# Nanobody substitutions against the doublecortin domain of human oxygen-regulated protein 1

Target domain: RSLVVFRNGDPKTRRAVLLSRRVTQSFEAFLQHLTEVMQRPVVKLYATDGRRVPSLQAVILSSGAVVAAGREPFKPGNYD

Starting nanobody: QWQLVESGGGLVQAGGSLRLSCTASGFGSSILDIGWYRQTAGNEREWVAFIDDDGDKDYADSVKGRFTISRDNAKNTVYLQMNSLKPEDTAVYYCATTARLRGIVGRYWGQGTPVTVSS

Structure prediction before any mutation:
């Protein structure tokens, strides 16, 4: 199962990320994995409509896409 | 029609404090977050602080520990308490909200309130 991860504020920067057991041991471990994949700090996730995605359970229930952010708030954009 | 009204700016000496207010109306329950940005001449607006609809808060590194954002839902008002002010905090401060209106998520801006910190 894969997830599309967008960079907050840059809808053209996206990565496909596999949701394996190795990278989904905890939400903190997943954010650390995304930090490596995105090559910048990822400390929180949003849905493409700007709602916070606060947990791995919420990632699994998502539409298959999230927006990765640092400490800044969600930046509206066309994330498709 | 939506509205964002800022107040509380002014002139203050370094080390001093100011409290900014932002009252939001016309967004209904569509607000995802409200926050503060600031801008100096010739530069882009810089994010300062936000509070989201779950009550989570965060701050830019340059103001963390000195600024506190809070919300009074009964008054639809967000506050920025600015303590230990420095000359580099001098800027026009804008209230902004991220909101979904008519199915589109956008950022909406107040007109700004100037803050000058003198040494």
């Amino acid at each position: 199962r894969s997830l599309v991860v967008f960079r907050n504020g840059d809808p053209k920067t996206r990565r496909a990320v596999l949701l394996s057991r190795r990278v989904t041991q905890s939400f903190e471990a997943f954010l650390q994995h995304l930090t490596e994949v995105m090559q910048r700090p990822v400390v929180k996730l949003y849905a493409t409509d700007g709602r916070r995605v606060p947990s791995l359970q919420a990632v699994i229930l998502s539409s298959g896409a999230v927006v990765a952010a640092g400490r800044e708030p969600f930046k509206p954009g066309n994330y498709d | 029609q939506w509205q964002l009204v800022e107040s509380g700016g002014g002139l203050v000496q370094a080390g001093g404090s100011l409290r900014l207010s932002c009252t939001a109306s016309g967004f209904g329950s569509s607000i995802l977050d409200i926050g503060w940005y600031r801008q100096t001449a010739g530069n882009e607006r810089e994010w300062v602080a936000f509070i989201d609809d779950d009550g989570d808060k965060d701050y830019a590194d340059s103001v963390k520990g000195r600024f506190t954002i809070s919300r009074d839902n009964a008054k639809n008002t967000v506050y920025l308490q600015m303590n230990s002010l420095k000359p580099e905090d001098t800027a026009v401060y804008y209230c902004a909200t991220t909101a979904r209106l008519r199915g589109i998520v956008g950022r909406y801006w107040g007109q700004g309130t100037p803050v000058t910190v003198s040494s």

The site on the target comprised strand residues K44 and Y46 and two loop segments, D49 to P54 and R71 to P76. It was largely basic, through K44, R51, R52 and R71, with a nonpolar stretch at P73, F74 and P76. The starting nanobody placed CDR2 aspartates against target R52 and R71, W47 and F50 against target P73, and L32 against target G50, while CDR3 reached target D49, F74 and P76.

Residues are numbered sequentially along each chain, not by an antibody scheme. All structures and effects on binding described here were computed, and none was measured in an experiment. Each trial was compared with the reference, the best design up to that point.

## 1. D58N

Predicted affinity increased greatly with D58N in CDR2. The aspartate had formed a salt bridge with target R71, whereas the asparagine hydrogen-bonded to and lay against both K44 and R71. Nearby, binder F50 extended its packing to target R71 and E72, and binder D52 gained a salt bridge to target K44. Framework D61 and K64 lost their contacts with R71, one attractive and one repulsive. The amide appeared to let CDR2 seat better, and this variant became the reference.

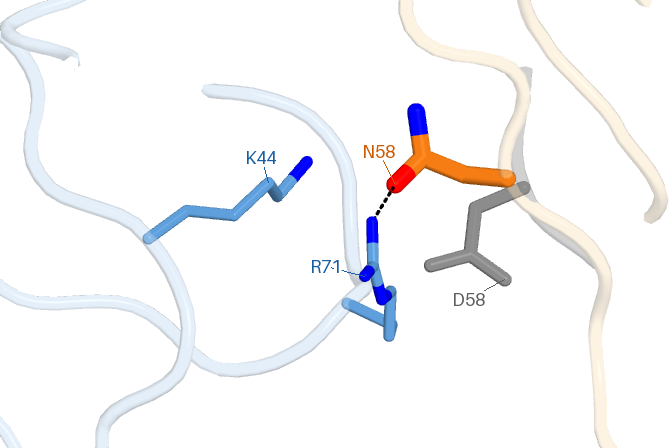
D58N beside target K44 and R71, with the old side chain gray, the new one orange and target residues blue. Dashes in these pictures mark polar contacts in a single prediction; some don't hold up in repeat predictions, and the text doesn't count them.

## 2. L32Y

The CDR1 substitution L32Y made the nanobody far less likely to bind, by the model. Leucine had rested on target G50 and R51, and with tyrosine the binder could not be placed reliably. The ring may have been too bulky for so close an approach to the loop.

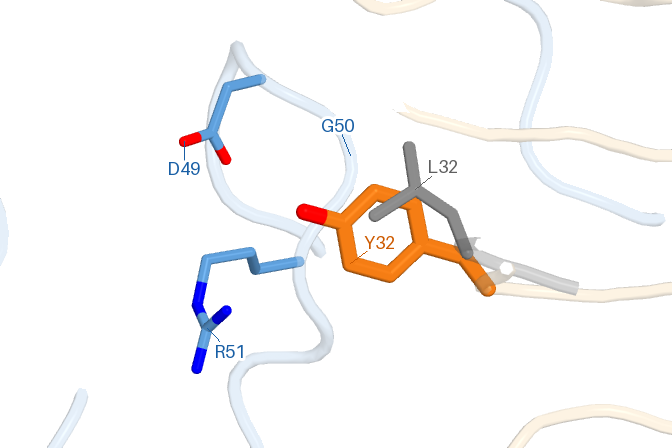
L32Y with target D49, G50 and R51.

## 3. D56E

With D56E in CDR2, the modelled interface improved. Both acids formed salt bridges to target R52 and R71, so the contacts did not readily explain the gain, though the longer side chain may have reached the arginines with less strain. Binder V105 picked up packing on target F74, and binder N58 lost its hydrogen bond to K44. E56 was carried forward.

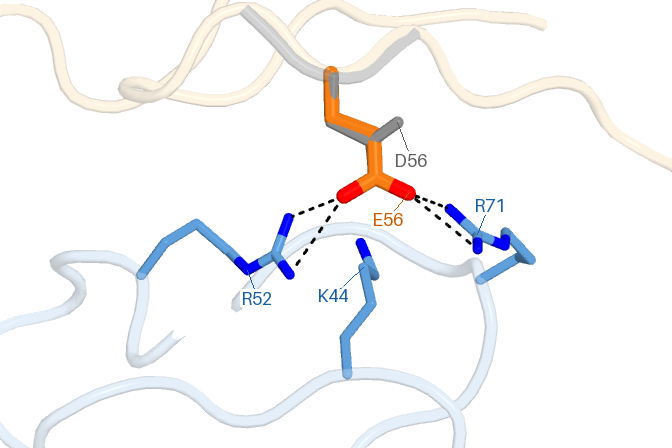
D56E with target K44, R52 and R71.

## 4. D52M

D52M, also in CDR2, sharply decreased predicted affinity. The aspartate had bridged target K44 and R52 and hydrogen-bonded to Y46. Methionine offers neither the charge nor a comparable acceptor, which probably explains why no dependable binding mode emerged.

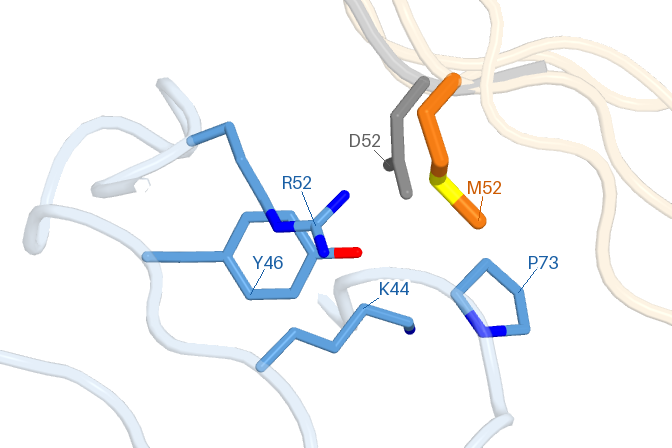
D52M with target K44, Y46, R52 and P73.

## 5. R107E

After the CDR3 charge reversal R107E, the modelled interface deteriorated severely. Arginine had donated a hydrogen bond to the backbone of target F74, which glutamate cannot do, and the binder's position became uncertain. Extra negative charge evidently did not suit every part of this basic site.

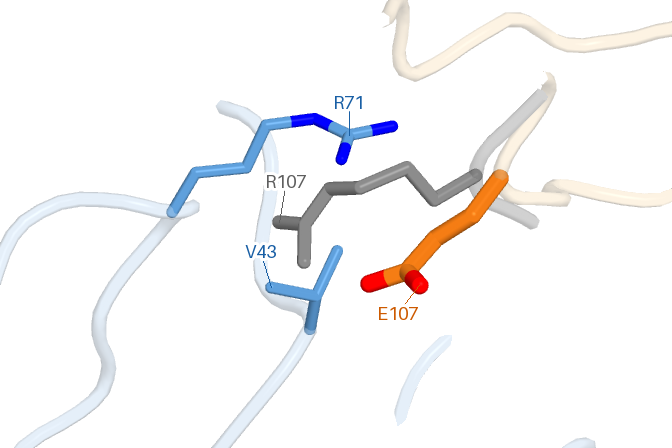
R107E with target V43 and R71, the old binder superimposed on the new pose.

## 6. N58D

Restoring the original aspartate with N58D greatly decreased predicted affinity. Residue 58 still touched target R71 but no longer hydrogen-bonded to it. Binder F50 lost target R71 and E72, binder D52 lost K44, and framework D61 and K64 returned to R71. This largely reversed the rearrangement of trial 1, supporting the idea that the amide set the register of CDR2.

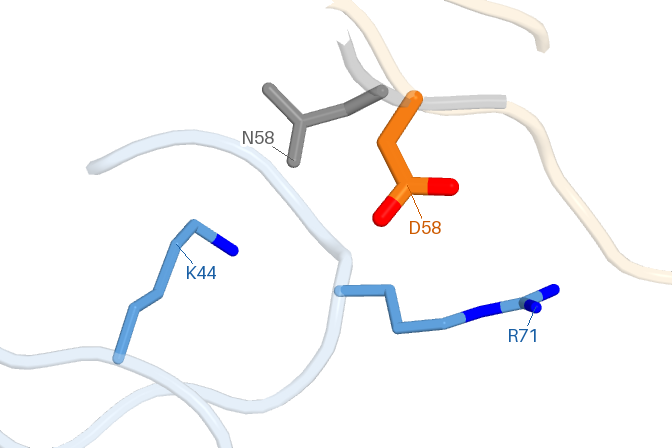
N58D with target K44 and R71.

## 7. L32T

By the model, the L32T variant was much less likely to bind. In place of leucine's packing on target G50 and R51, there was no convincing complex. Since a larger aromatic and a smaller polar residue had both failed, the position seemed to need leucine's particular size and aliphatic character.

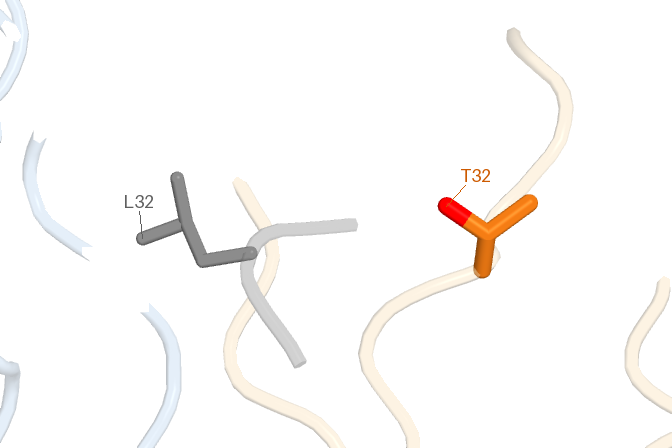
L32T, the old binder superimposed on the new pose, with no target residue near enough to draw.

## 8. S30D and E56D

Pairing S30D in CDR1 with E56D left predicted affinity essentially unchanged. Serine had made no persistent contact, whereas D30 formed a salt bridge to target R51, which also engaged the backbone of binder S29 and I31. Meanwhile D56 kept target R52 but lost R71, as did binder N58. Gains at one arginine may have offset losses at another, and the reference stood.

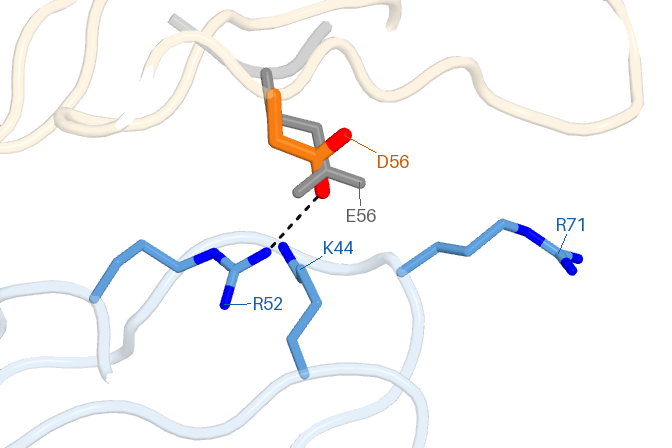
E56D with target K44, R52 and R71.

## 9. D53Q

The modelled interface was about as good with D53Q in CDR2 as without it. Glutamine gave up a salt bridge to target R51 but packed against that residue, kept the hydrogen bond to the R52 backbone and added one to the G50 backbone. Its neighbour, binder D52, lost contact with target Y46. The exchange looked even and was not retained.

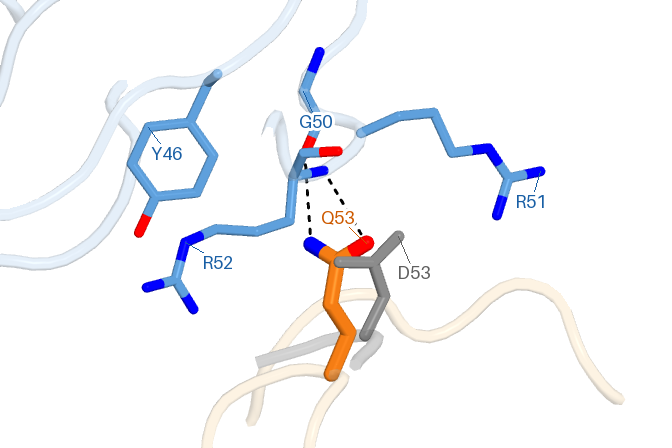
D53Q with target Y46, G50, R51 and R52.

## 10. F50M and T98W

Together, F50M in CDR2 and T98W in CDR3 caused a large decrease in predicted affinity. The phenylalanine had covered target R71, E72 and P73, while the threonine only grazed F74 and P76. The variant had no reliable placement. Loss of the ring, crowding by tryptophan, or both could have been responsible.

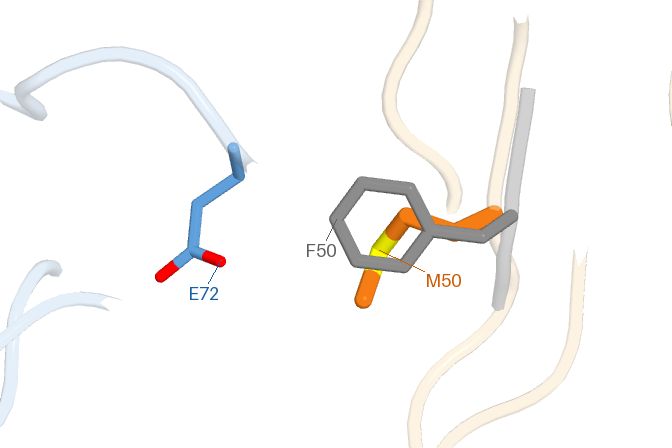
F50M with target E72, the old binder superimposed on the new pose.

## 11. D33Q and T98I

Combining D33Q in CDR1 with T98I made the nanobody more likely to bind, by the model. Both old residues had merely brushed the target. Q33 hydrogen-bonded to target Y46 and the F74 backbone and packed against P73 and F74, while I98 settled on P76. Binder N58 also regained its bond to target K44, though binder V105 lost F74. Longer polar reach and added nonpolar surface were both plausible contributors, but neither was tested alone. Both substitutions entered the reference.

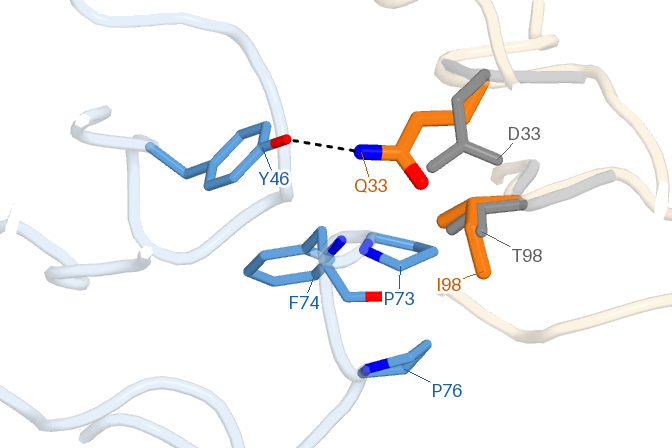
D33Q and T98I with target Y46, P73, F74 and P76.

## 12. D53T and N58E

The modelled interface deteriorated slightly with D53T and N58E. Threonine lost the aspartate's contacts with target R51 and R52. E58 traded hydrogen bonds to target K44 and R71 for a salt bridge to K44. Binder E56 also gained K44, but binder D52 lost it and F50 left target R71. This resembled the shift seen with aspartate at 58, although the small cost could not be assigned to either substitution.

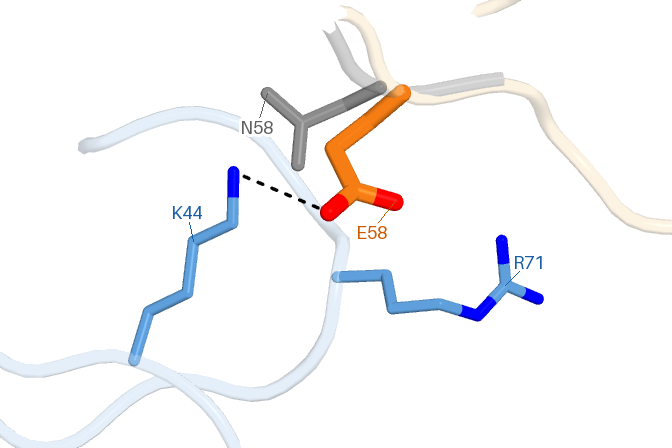
N58E with target K44 and R71.

## 13. E56Q

Predicted affinity decreased with E56Q. Salt bridges to target R52 and R71 gave way to a hydrogen bond to R52, and binder N58 lost its bonds to K44 and R71. Because glutamine is nearly the same size as glutamate, the charge was probably what mattered.

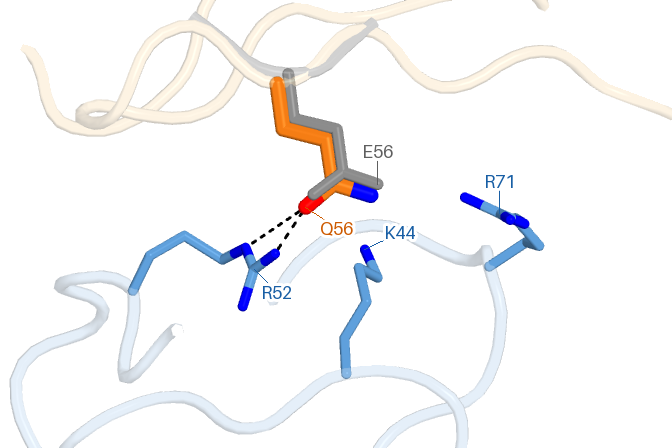
E56Q with target K44, R52 and R71.

## 14. D53S

The D53S variant was about as likely to bind as the reference, by the model. Serine preserved the hydrogen bond to the target R52 backbone but not the packing on R51. Binder L32 and Q33 lost target G50 and F74 respectively, while binder Y59 and D61 engaged R71. A charge at binder position 53 thus seemed dispensable, though the reference kept its aspartate.

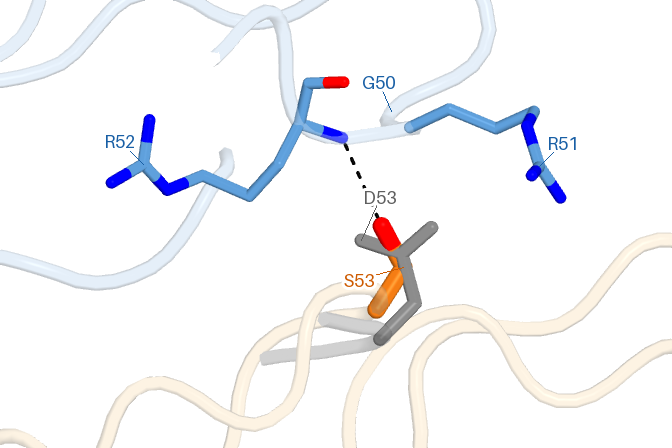
D53S with target G50, R51 and R52.

## 15. D53S and E56D

D53S together with E56D brought no appreciable change in predicted affinity. S53 again held the target R52 backbone, and D56 paired with R52 but not R71. Binder D61 took up R71 and binder R107 bonded to the F74 backbone, perhaps compensating for that loss and for the same CDR1 losses as in trial 14. Neither substitution was kept.

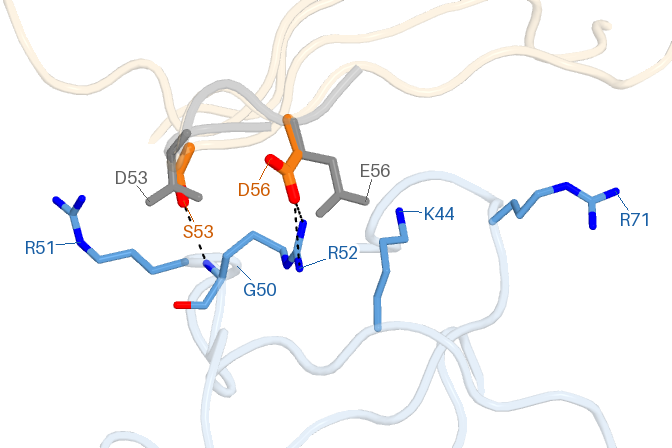
D53S and E56D with target K44, G50, R51, R52 and R71.

## The final design and what the target favors

The best design came from trial 11 and carried D33Q, D56E, D58N and T98I. Its predicted affinity was far above that of the starting nanobody, and its interface was modelled with confidence.

Final nanobody: QWQLVESGGGLVQAGGSLRLSCTASGFGSSILQIGWYRQTAGNEREWVAFIDDDGEKNYADSVKGRFTISRDNAKNTVYLQMNSLKPEDTAVYYCATIARLRGIVGRYWGQGTPVTVSS

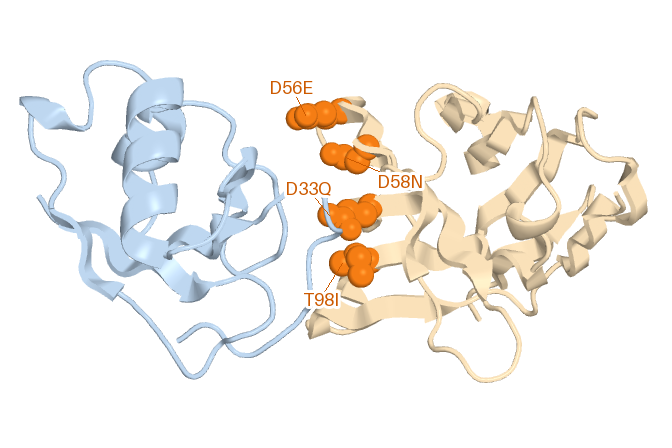
The final complex, with the target pale blue, the binder pale orange and the side chains of D33Q, D56E, D58N and T98I as orange spheres.

The predictions favor precisely placed acids in CDR2: an aspartate at binder position 52, facing target K44, Y46 and R52, and an acid at 56, facing R52 and R71. Glutamate was better there as a single substitution, although aspartate held level when paired with other changes. At 58 they favor neutral asparagine between target K44 and R71, while 53 tolerated glutamine or serine.

Around this polar core, they favor leucine at binder position 32 against target G50, and the pair Q33 and I98 along target P73 to P76, beside the retained aromatics W47 and F50. They argue against tyrosine or threonine at 32, methionine at 52, glutamine at 56, aspartate at 58, glutamate at 107, and F50M combined with T98W. Basic as the site is, the model rewarded negative charge only at particular positions.